# A nanobody against antibiotic biosynthesis monooxygenase

The target is antibiotic biosynthesis monooxygenase from Lautropia dentalis.

Target, numbered sequentially: MENPALAGDRTMAPGHGRYHNAFFPPPHSGASMSKPVHLFVTLQAKPGQMEALQQAIAGLVAGSRQEAGCVSYNAAYADDGITAYIVEHWKDQAAVDFHNKTPHFIEGVKKLQEHSSNLQIHNVHWLD

Starting nanobody, also numbered sequentially: EVQLVESGGGLVQAGGSLRLSCVASGIAVSGRLMAWYRQPPGNERDWVATIVDGGTSYADSVKGRFTVSRDNAKNTLYLQMNSLEPEDTATYYCWDFYQNIWGQGTLVTVSS

A model of the two together, with the target as the first chain:
């Protein structure tokens, strides 16, 4: 099993999580305080379950794209026949918090967990 | 630094019960999507239970026997495991969705 005792390894460098939160301007300076959220999700289907995983992902894509706070929500499948990716762009954390309470998220994540053997989610910052 | 530390594993007879704990630091457990996974010896890691602000969900193999909960004051996630079966033998991991952080795991062995 190559996965992912990502425990400990996935602790963000001490400054990384703090840079997300700690040093941006204070409220009511007249500048926007919201920050976009980018998520990069990787999944591997359990044996024989790629079709079910794809259906779960399709439901998440369709529901998530209807949310006002969703800038983009895209899925891709690797050539190996078992790996999938979801790339998410949310306007800000409030958009993510809303998303996490929707029926399509709750039902979709359950199905992702049921049908995948290696679900990983990364909060990322894209290079220009 | 965000850390998750599991405890409460051990050896138990079939039909017995255990309660696992996952103490978080660097994040508050309140309101977050968090889950328990398990890895049986020689097998892949498999989903057990999820807690999210909107409720809880369970893999079919543990439904009715296991309960996930959290204590926000202690910043701790729990897995109450009842009616344990030998097939529940595994290392159990706590997982935080947004940080993609796993604990070190706690071994549960259920003997017949």
């Amino acid at each position: 099993m190559e996965n992912p005792a990502l425990a400990g390894d996935r602790t963000m460098a001490p400054g990384h999580g703090r840079y997300h939160n700690a040093f941006f301007p204070p409220p009511h300076s007249g500048a926007s305080m919201s920050k976009p959220v980018h998520l990069f999700v990787t999944l591997q289907a359990k044996p024989g379950q790629m079709e079910a995983l794809q259906q779960a992902i399709a439901g998440l894509v369709a529901g998530s794209r209807q949310e006002a706070g969703c800038v983009s929500y895209n899925a891709a499948y690797a050539d190996d026949g078992i790996t999938a990716y979801i790339v998410e762009h949310w306007k800000d954390q409030a958009a993510v918090d809303f998303h996490n309470k929707t029926p399509h998220f709750i039902e979709g994540v359950k199905k992702l967990q049921e049908h995948s053997s290696n679900l990983q989610i990364h909060n990322v910052h894209w290079l220009d | 630094e965000v850390q998750l530390v599991e405890s409460g594993g051990g050896l138990v007879q079939a039909g017995g019960s255990l309660r696992l704990s996952c103490v978080a630091s660097g994040i508050a457990v309140s309101g977050r999507l968090m889950a328990w996974y398990r890895q049986p010896p020689g097998n892949e890691r498999d989903w057990v239970a999820t807690i999210v602000d909107g409720g809880t969900s369970y893999a079919d193999s543990v439904k009715g026997r296991f309960t996930v909960s959290r204590d926000n004051a202690k910043n701790t996630l729990y897995l109450q495991m009842n009616s344990l079966e030998p097939e529940d033998t595994a290392t159990y991991y706590c997982w935080d969705f947004y940080q993609n952080i796993w604990g070190q795991g706690t071994l549960v062995t259920v003997s017949s």

All structures here are computed, so every effect on binding is a prediction, not a measurement.

## The CDR3 loop

The first design changes the binder by Y98Q+N100F, and predicted affinity falls sharply. Binder Y98 lies against target N100 and hydrogen-bonds to it, while the binder's own N100 only grazes the target strand from L119 to H122. The variant cannot be placed reliably, so what the new side chains do is unknown.

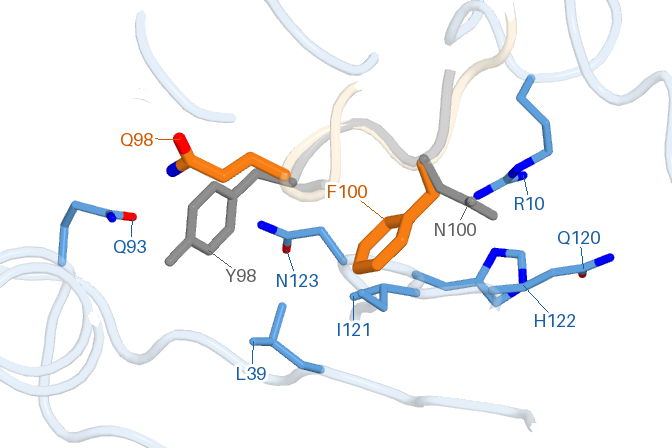
Y98Q+N100F, overlaid on the earlier pose near target L39 and Q120 to N123, with old side chains gray, new ones orange and target residues blue. Only one of the repeated predictions is pictured each time, with dashes for its possible hydrogen bonds; a bond that most other predictions lack is treated as absent in the text.

W95Y+Y98G is predicted to bind more weakly than the starting design. Tyrosine at 95 hardly reaches target I121, where tryptophan rested, and glycine at 98 has no side chain to bond with target N100. The binder shifts: its F97 gains target V109, but framework D46 loses a salt bridge to target K46, and framework W47 loses its contact with target K110 and its hydrogen bond to Q113.

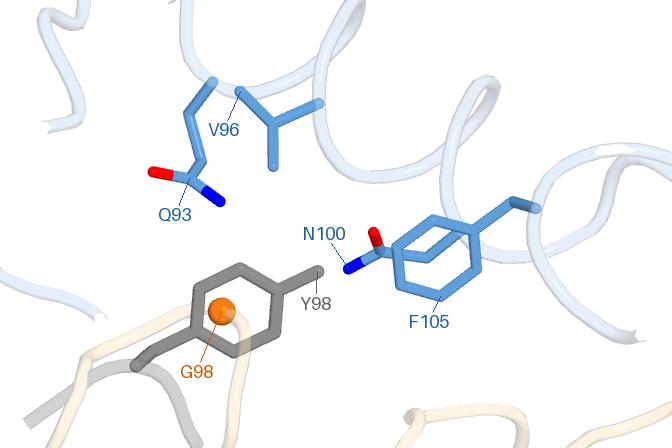
Y98G with target Q93, V96, N100 and F105.

With F97P+Y98T, predicted affinity falls. The change removes both the binder's phenylalanine against target F105 and I121 and its tyrosine against target N100. No dependable pose emerges. Lost aromatic surface could be responsible, as could proline's restriction of the loop backbone.

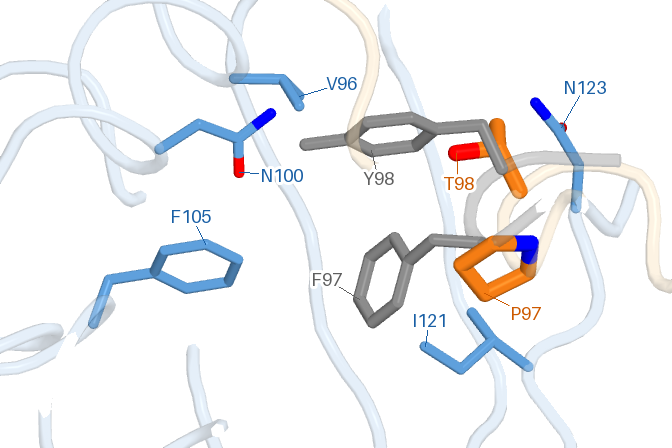
F97P+Y98T with target V96, N100, F105 and I121.

## The CDR loops between helices and strands

D53H+Y58W, in CDR2, raises predicted affinity and becomes the best design so far. Histidine at 53 keeps the contact with target K101 but gives up aspartate's salt bridge, and position 58 only brushes target K110 with either ring.

The binder also moves. Its Y98 gains contact with target L39 and a backbone hydrogen bond to N123, its K63 leaves the like-charged target K110, and its F97 comes off target F105. The benefit may come from this repositioning, although neither change is tested alone.

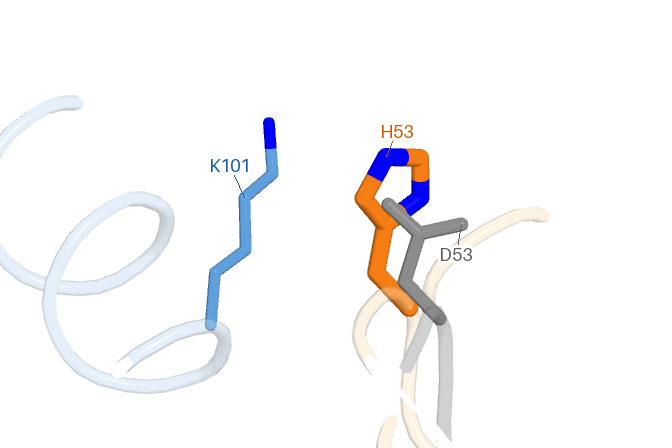
D53H beside target K101.

Predicted affinity drops steeply with R32K+Y98K. Binder R32, in CDR1, has only marginal contact with target R10, and lysine preserves its charge. Binder Y98 now lies against target L39, V96 and N100, a partly nonpolar patch that probably suits a ring better than a charged chain. This remains an inference, since the model finds no settled pose.

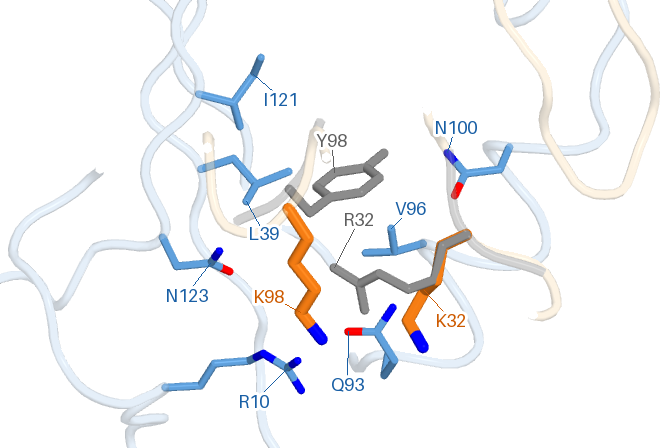
R32K+Y98K, overlaid on the earlier pose near target R10, L39, V96 and N100.

The design with W95F+F97L is predicted to bind more tightly and takes over as the best so far, keeping H53 and W58. Both side chains shrink but stay hydrophobic. Tryptophan at 95 covered target L119 and I121, whereas phenylalanine just skims L119. Leucine at 97 holds target I121 and lets go of V109.

As the binder resettles, its Y98 trades target L39 for I121. The changed residues touch less of the target, so their own contacts do not explain the gain. The smaller pair may let the loop sit better.

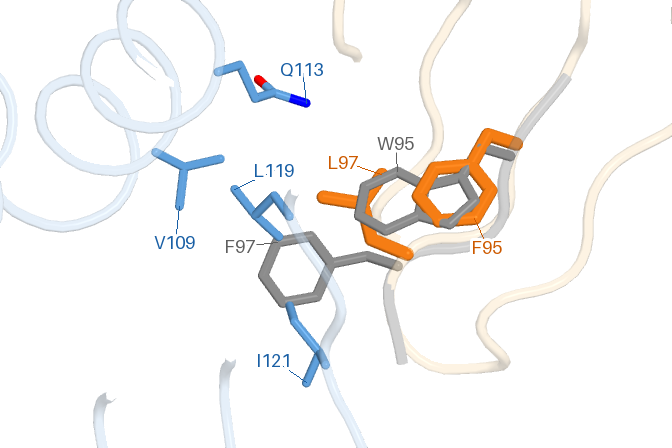
W95F+F97L with target V109, Q113, L119 and I121.

L97A+Y98M lowers predicted affinity greatly. Binder L97 and Y98 both rested on target I121, and without them the nanobody docks differently. Its A97 makes a backbone hydrogen bond with target A68 and touches target F98, while its M98 grazes target Q66 and A68. These new contacts apparently cannot replace the original ones.

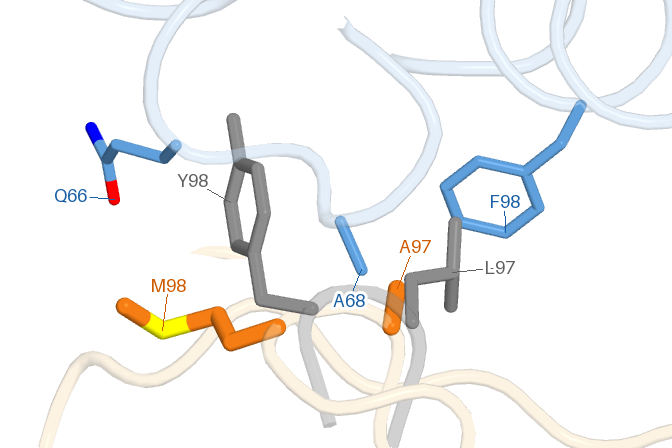
L97A+Y98M near target Q66, A68 and F98, with the old binder overlaid on the new pose.

For G55Q+W58Y, predicted affinity rises, and this is now the best design so far, with H53, F95 and L97 retained. Glycine at 55 scarcely reached target I106, whereas glutamine lies against it, as the methylene groups of a polar side chain can. Position 58 returns to tyrosine and still only brushes target K110. The I106 contact is the likelier explanation, though the changes come together.

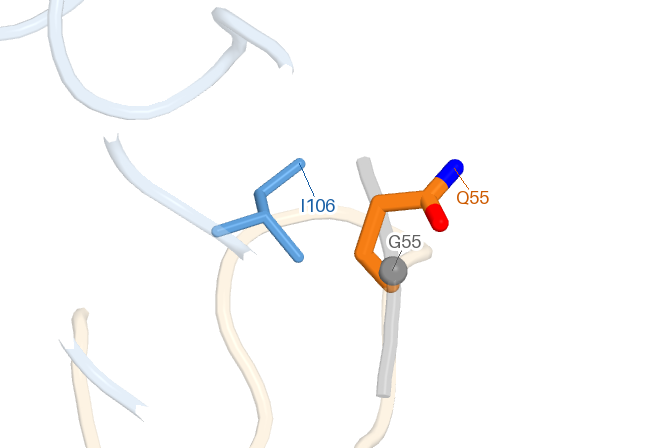
G55Q beside target I106.

## CDR3 along the target's strands

F95Y+Y98V is predicted to bind much more weakly. The added hydroxyl at 95 hydrogen-bonds to the backbone of target L119. Valine at 98 keeps the backbone bond to target N123 but loses the tyrosine's contacts with L39, V96, N100 and I121, including the hydrogen bond to N100. Binder Y37 also loses its hydrogen bond to target Q113, and binder V52 leaves target N100. The new bond seems poor compensation.

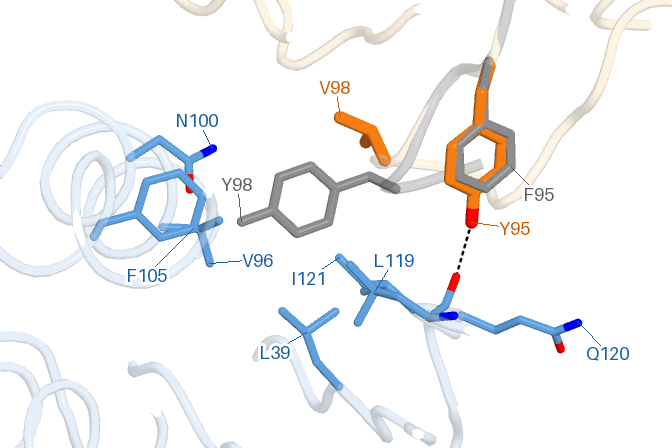
F95Y+Y98V with target L39, V96, N100, L119 and I121.

A large fall in predicted affinity follows Y98M+N100T. Threonine at binder position 100 keeps the contact with target Q120 and adds a hydrogen bond to the backbone of I121. Methionine at 98, however, only skims target L39, I121 and N123, and the bond from binder Y37 to target Q113 disappears. A flexible hydrophobic chain appears unable to stand in for tyrosine's flat ring and hydroxyl.

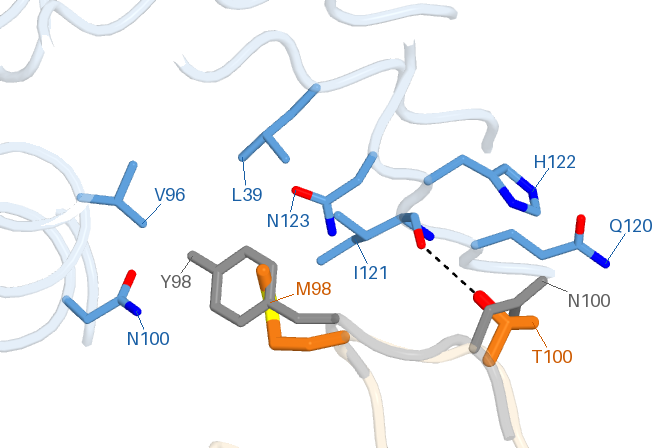
Y98M+N100T with target L39, V96, N100, Q120 and I121.

## The helical face around target F105 and K110

With S57R+Y58Q, the binder is predicted to bind far more weakly. Its S57 sits against target K110, which its Y58 lightly touches. Arginine could crowd and repel that lysine, and glutamine removes the ring at 58. The modelled placement is too uncertain to confirm either explanation.

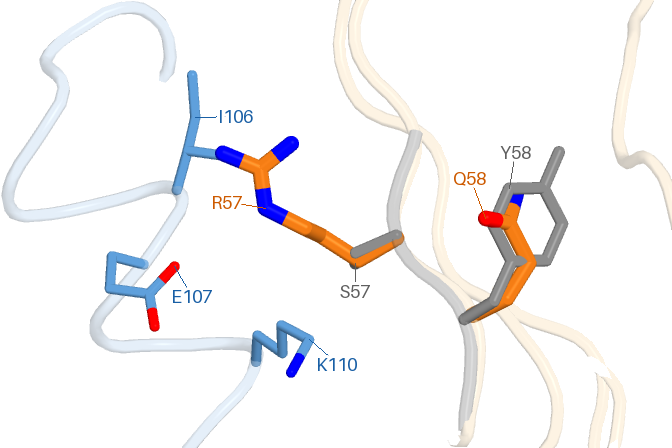
S57R+Y58Q, overlaid on the earlier pose near target I106, E107 and K110.

L33R+F95D sends predicted affinity down sharply. Binder L33 rests on target F105, and binder F95 lies at the edge of target L119. Both changes bring charge to nonpolar surface, where shedding water is costly. That is a plausible cause, but there is no trustworthy pose to check it against.

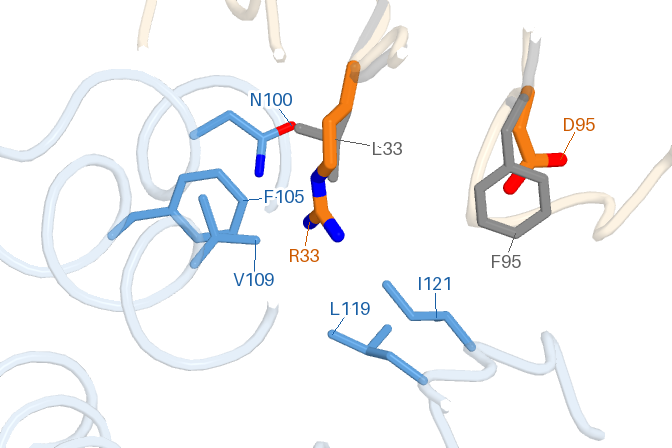
L33R+F95D, overlaid on the earlier pose near target F105, V109, L119 and I121.

Q55G+F95W restores two starting residues, and predicted affinity falls a long way. Glycine at 55 gives up target I106, and tryptophan at 95 only grazes target Q113 and L119. Binder L33 and V52 gain target V109 and I106 respectively, but binder Y37 loses its bond to Q113 and binder Y98 comes off I121. The result supports Q55, F95 or both, without separating them.

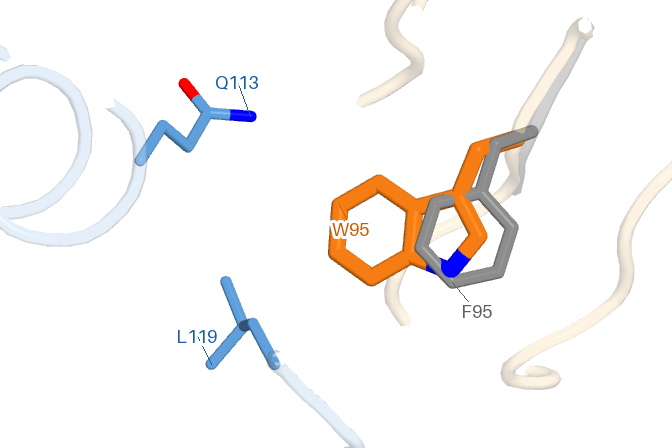
F95W beside target Q113 and L119.

The L33E+Y98W design is predicted to bind much more weakly. Glutamate replaces the leucine against target F105, so this time the charge is negative. Tryptophan keeps position 98 aromatic, but it is bulkier and lacks the hydroxyl of the tyrosine that bonded to target N100. With no reliable pose, either change could be responsible.

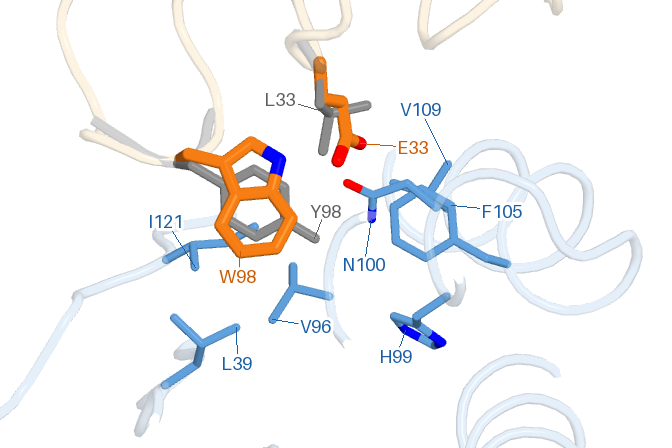
L33E+Y98W, overlaid on the earlier pose near target L39, V96, N100 and F105.

Predicted affinity also falls steeply for L33R+Y58L, and the binder again has no clear placement. Binder Y58 had little contact with target K110 to lose, which casts suspicion on the arginine facing target F105. Every charged replacement of L33 accompanies a large loss, though always alongside another change.

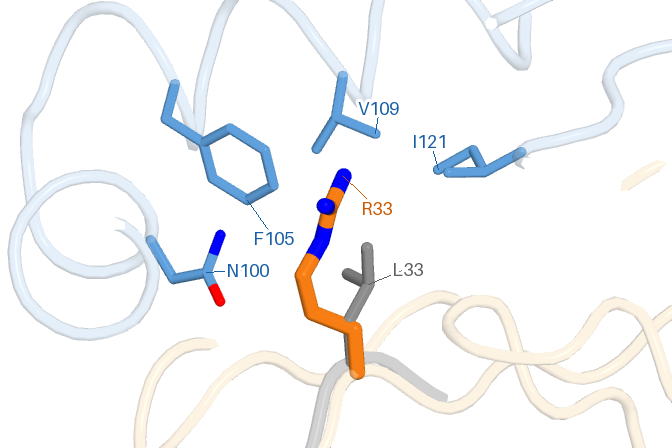
L33R, overlaid on the earlier pose near target F105, V109 and I121.

## Side-chain shape in CDR2 and CDR3

Y58F+Y98N gives a large drop in predicted affinity. Phenylalanine at 58 brushes target K110 just as tyrosine did. Asparagine at 98 retains only a faint contact with target I121, giving up L39, V96, N100 and N123. The binder shifts, and its Y37 loses the bond to target Q113. The contacts point mainly to position 98, where a short polar group seems unable to span the site.

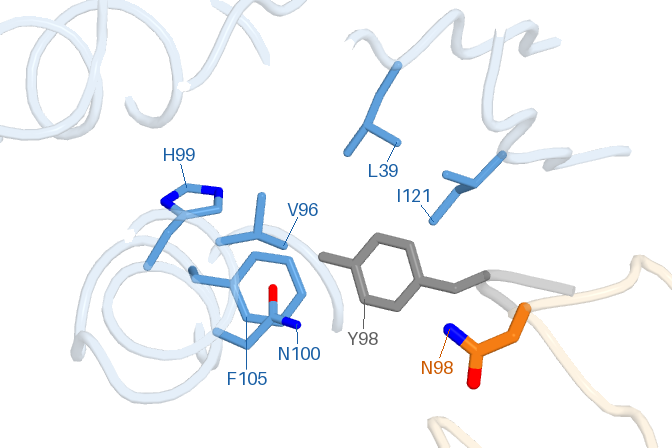
Y98N with target L39, V96, N100 and I121.

F95I+L97I is predicted to bind far more weakly, although both positions stay hydrophobic. Isoleucine at 97 still meets target I121, but isoleucine at 95 makes no lasting contact. The binder moves, separating its Y37 from target Q113 and its V52 from target N100. Shape probably matters here, since isoleucine branches close to the backbone and may alter how the loop sits.

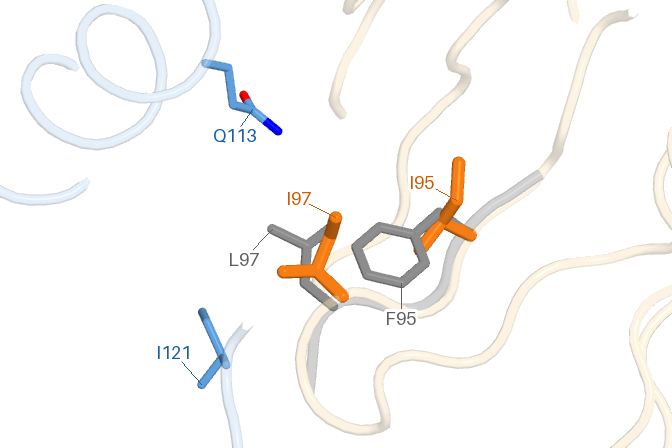
F95I+L97I near target Q113 and I121, with the old binder overlaid on the new pose.

With S57Q+F95W, predicted affinity falls sharply. Glutamine at 57 keeps target K110 and adds both contact with I106 and a hydrogen bond to its backbone. Tryptophan at 95 lies more fully against target L119, and binder L33 gains target V109. Meanwhile, binder Q55 loses I106 and binder V52 loses target N100. Q57 may displace its neighbor, but the contacts do not readily explain so large a fall.

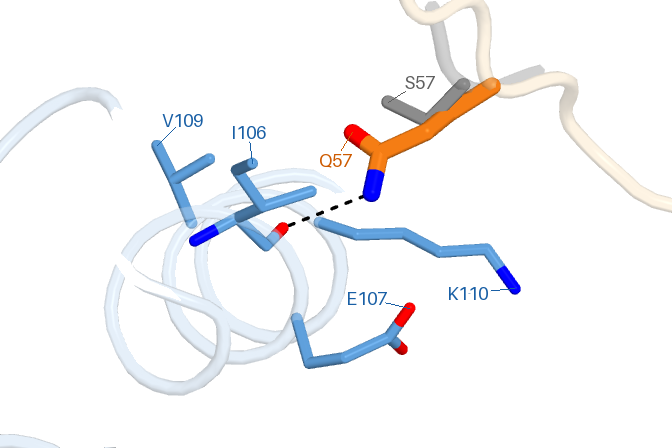
S57Q with target I106, E107, V109 and K110.

H53D+Y98Q lowers predicted affinity by a wide margin. Histidine at 53 touched target N100 and K101, whereas aspartate touches only K101 and does not recover its original salt bridge. Glutamine at 98 keeps the backbone bond to target N123 but none of the tyrosine's other contacts. As with valine, that bond appears insufficient without the ring.

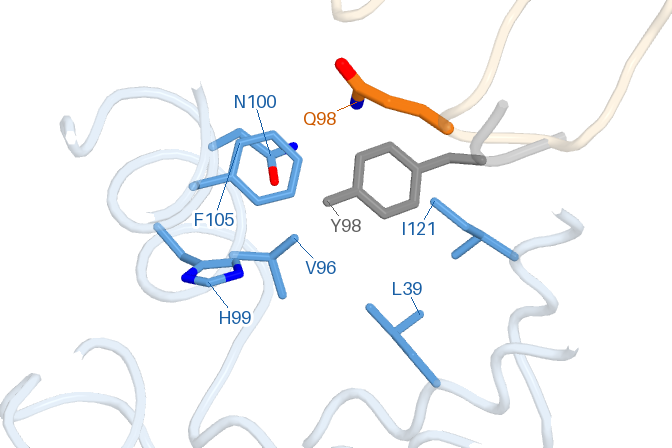
Y98Q with target L39, V96, N100 and I121.

## The interface as a whole

The best design overall carries D53H+G55Q+W95F+F97L. It is predicted to bind far more tightly than the starting nanobody, and its interface is modelled with confidence.

Its sequence: EVQLVESGGGLVQAGGSLRLSCVASGIAVSGRLMAWYRQPPGNERDWVATIVHGQTSYADSVKGRFTVSRDNAKNTLYLQMNSLEPEDTATYYCFDLYQNIWGQGTLVTVSS

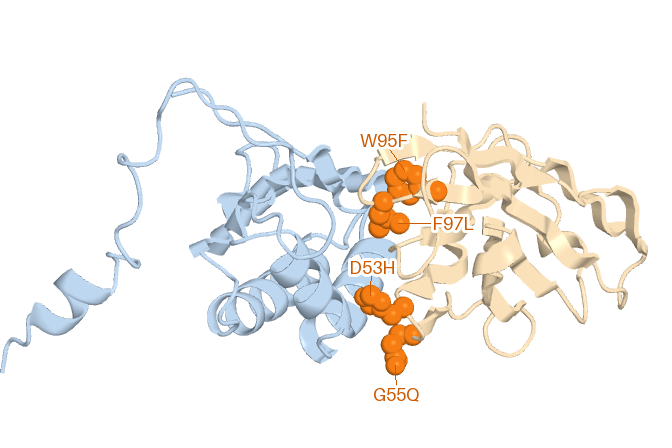
The final complex, with the target pale blue, the binder pale orange and side chains that differ from the start as orange spheres.

In CDR3, the predictions favor tyrosine at binder position 98, spanning target L39, V96, N100 and I121 and hydrogen-bonding to N100 and, through the backbone, N123. Every design that replaces it has lower predicted affinity, although each carries a second change. Beside it, the favored hydrophobic pair is F95 with L97, the leucine resting on target I121, while binder N100 lies against target Q120.

On the target's helices, the predictions favor nonpolar L33 against F105, H53 against N100 and K101, Q55 against I106 and a small S57 beside K110. Both tyrosine and tryptophan appear at binder position 58 in improved designs. The framework matters too: binder Y37 and W47, together with CDR2's T50, hydrogen-bond to target Q113, and binder D46 pairs with target K46.

The predictions argue against charge at binder positions 33 and 95, longer side chains at 57, paired isoleucines at 95 and 97, and a return to tryptophan at 95. They also give little reward for a new hydrogen bond that comes at the expense of the Y98 contacts or of the bond from binder Y37 to target Q113.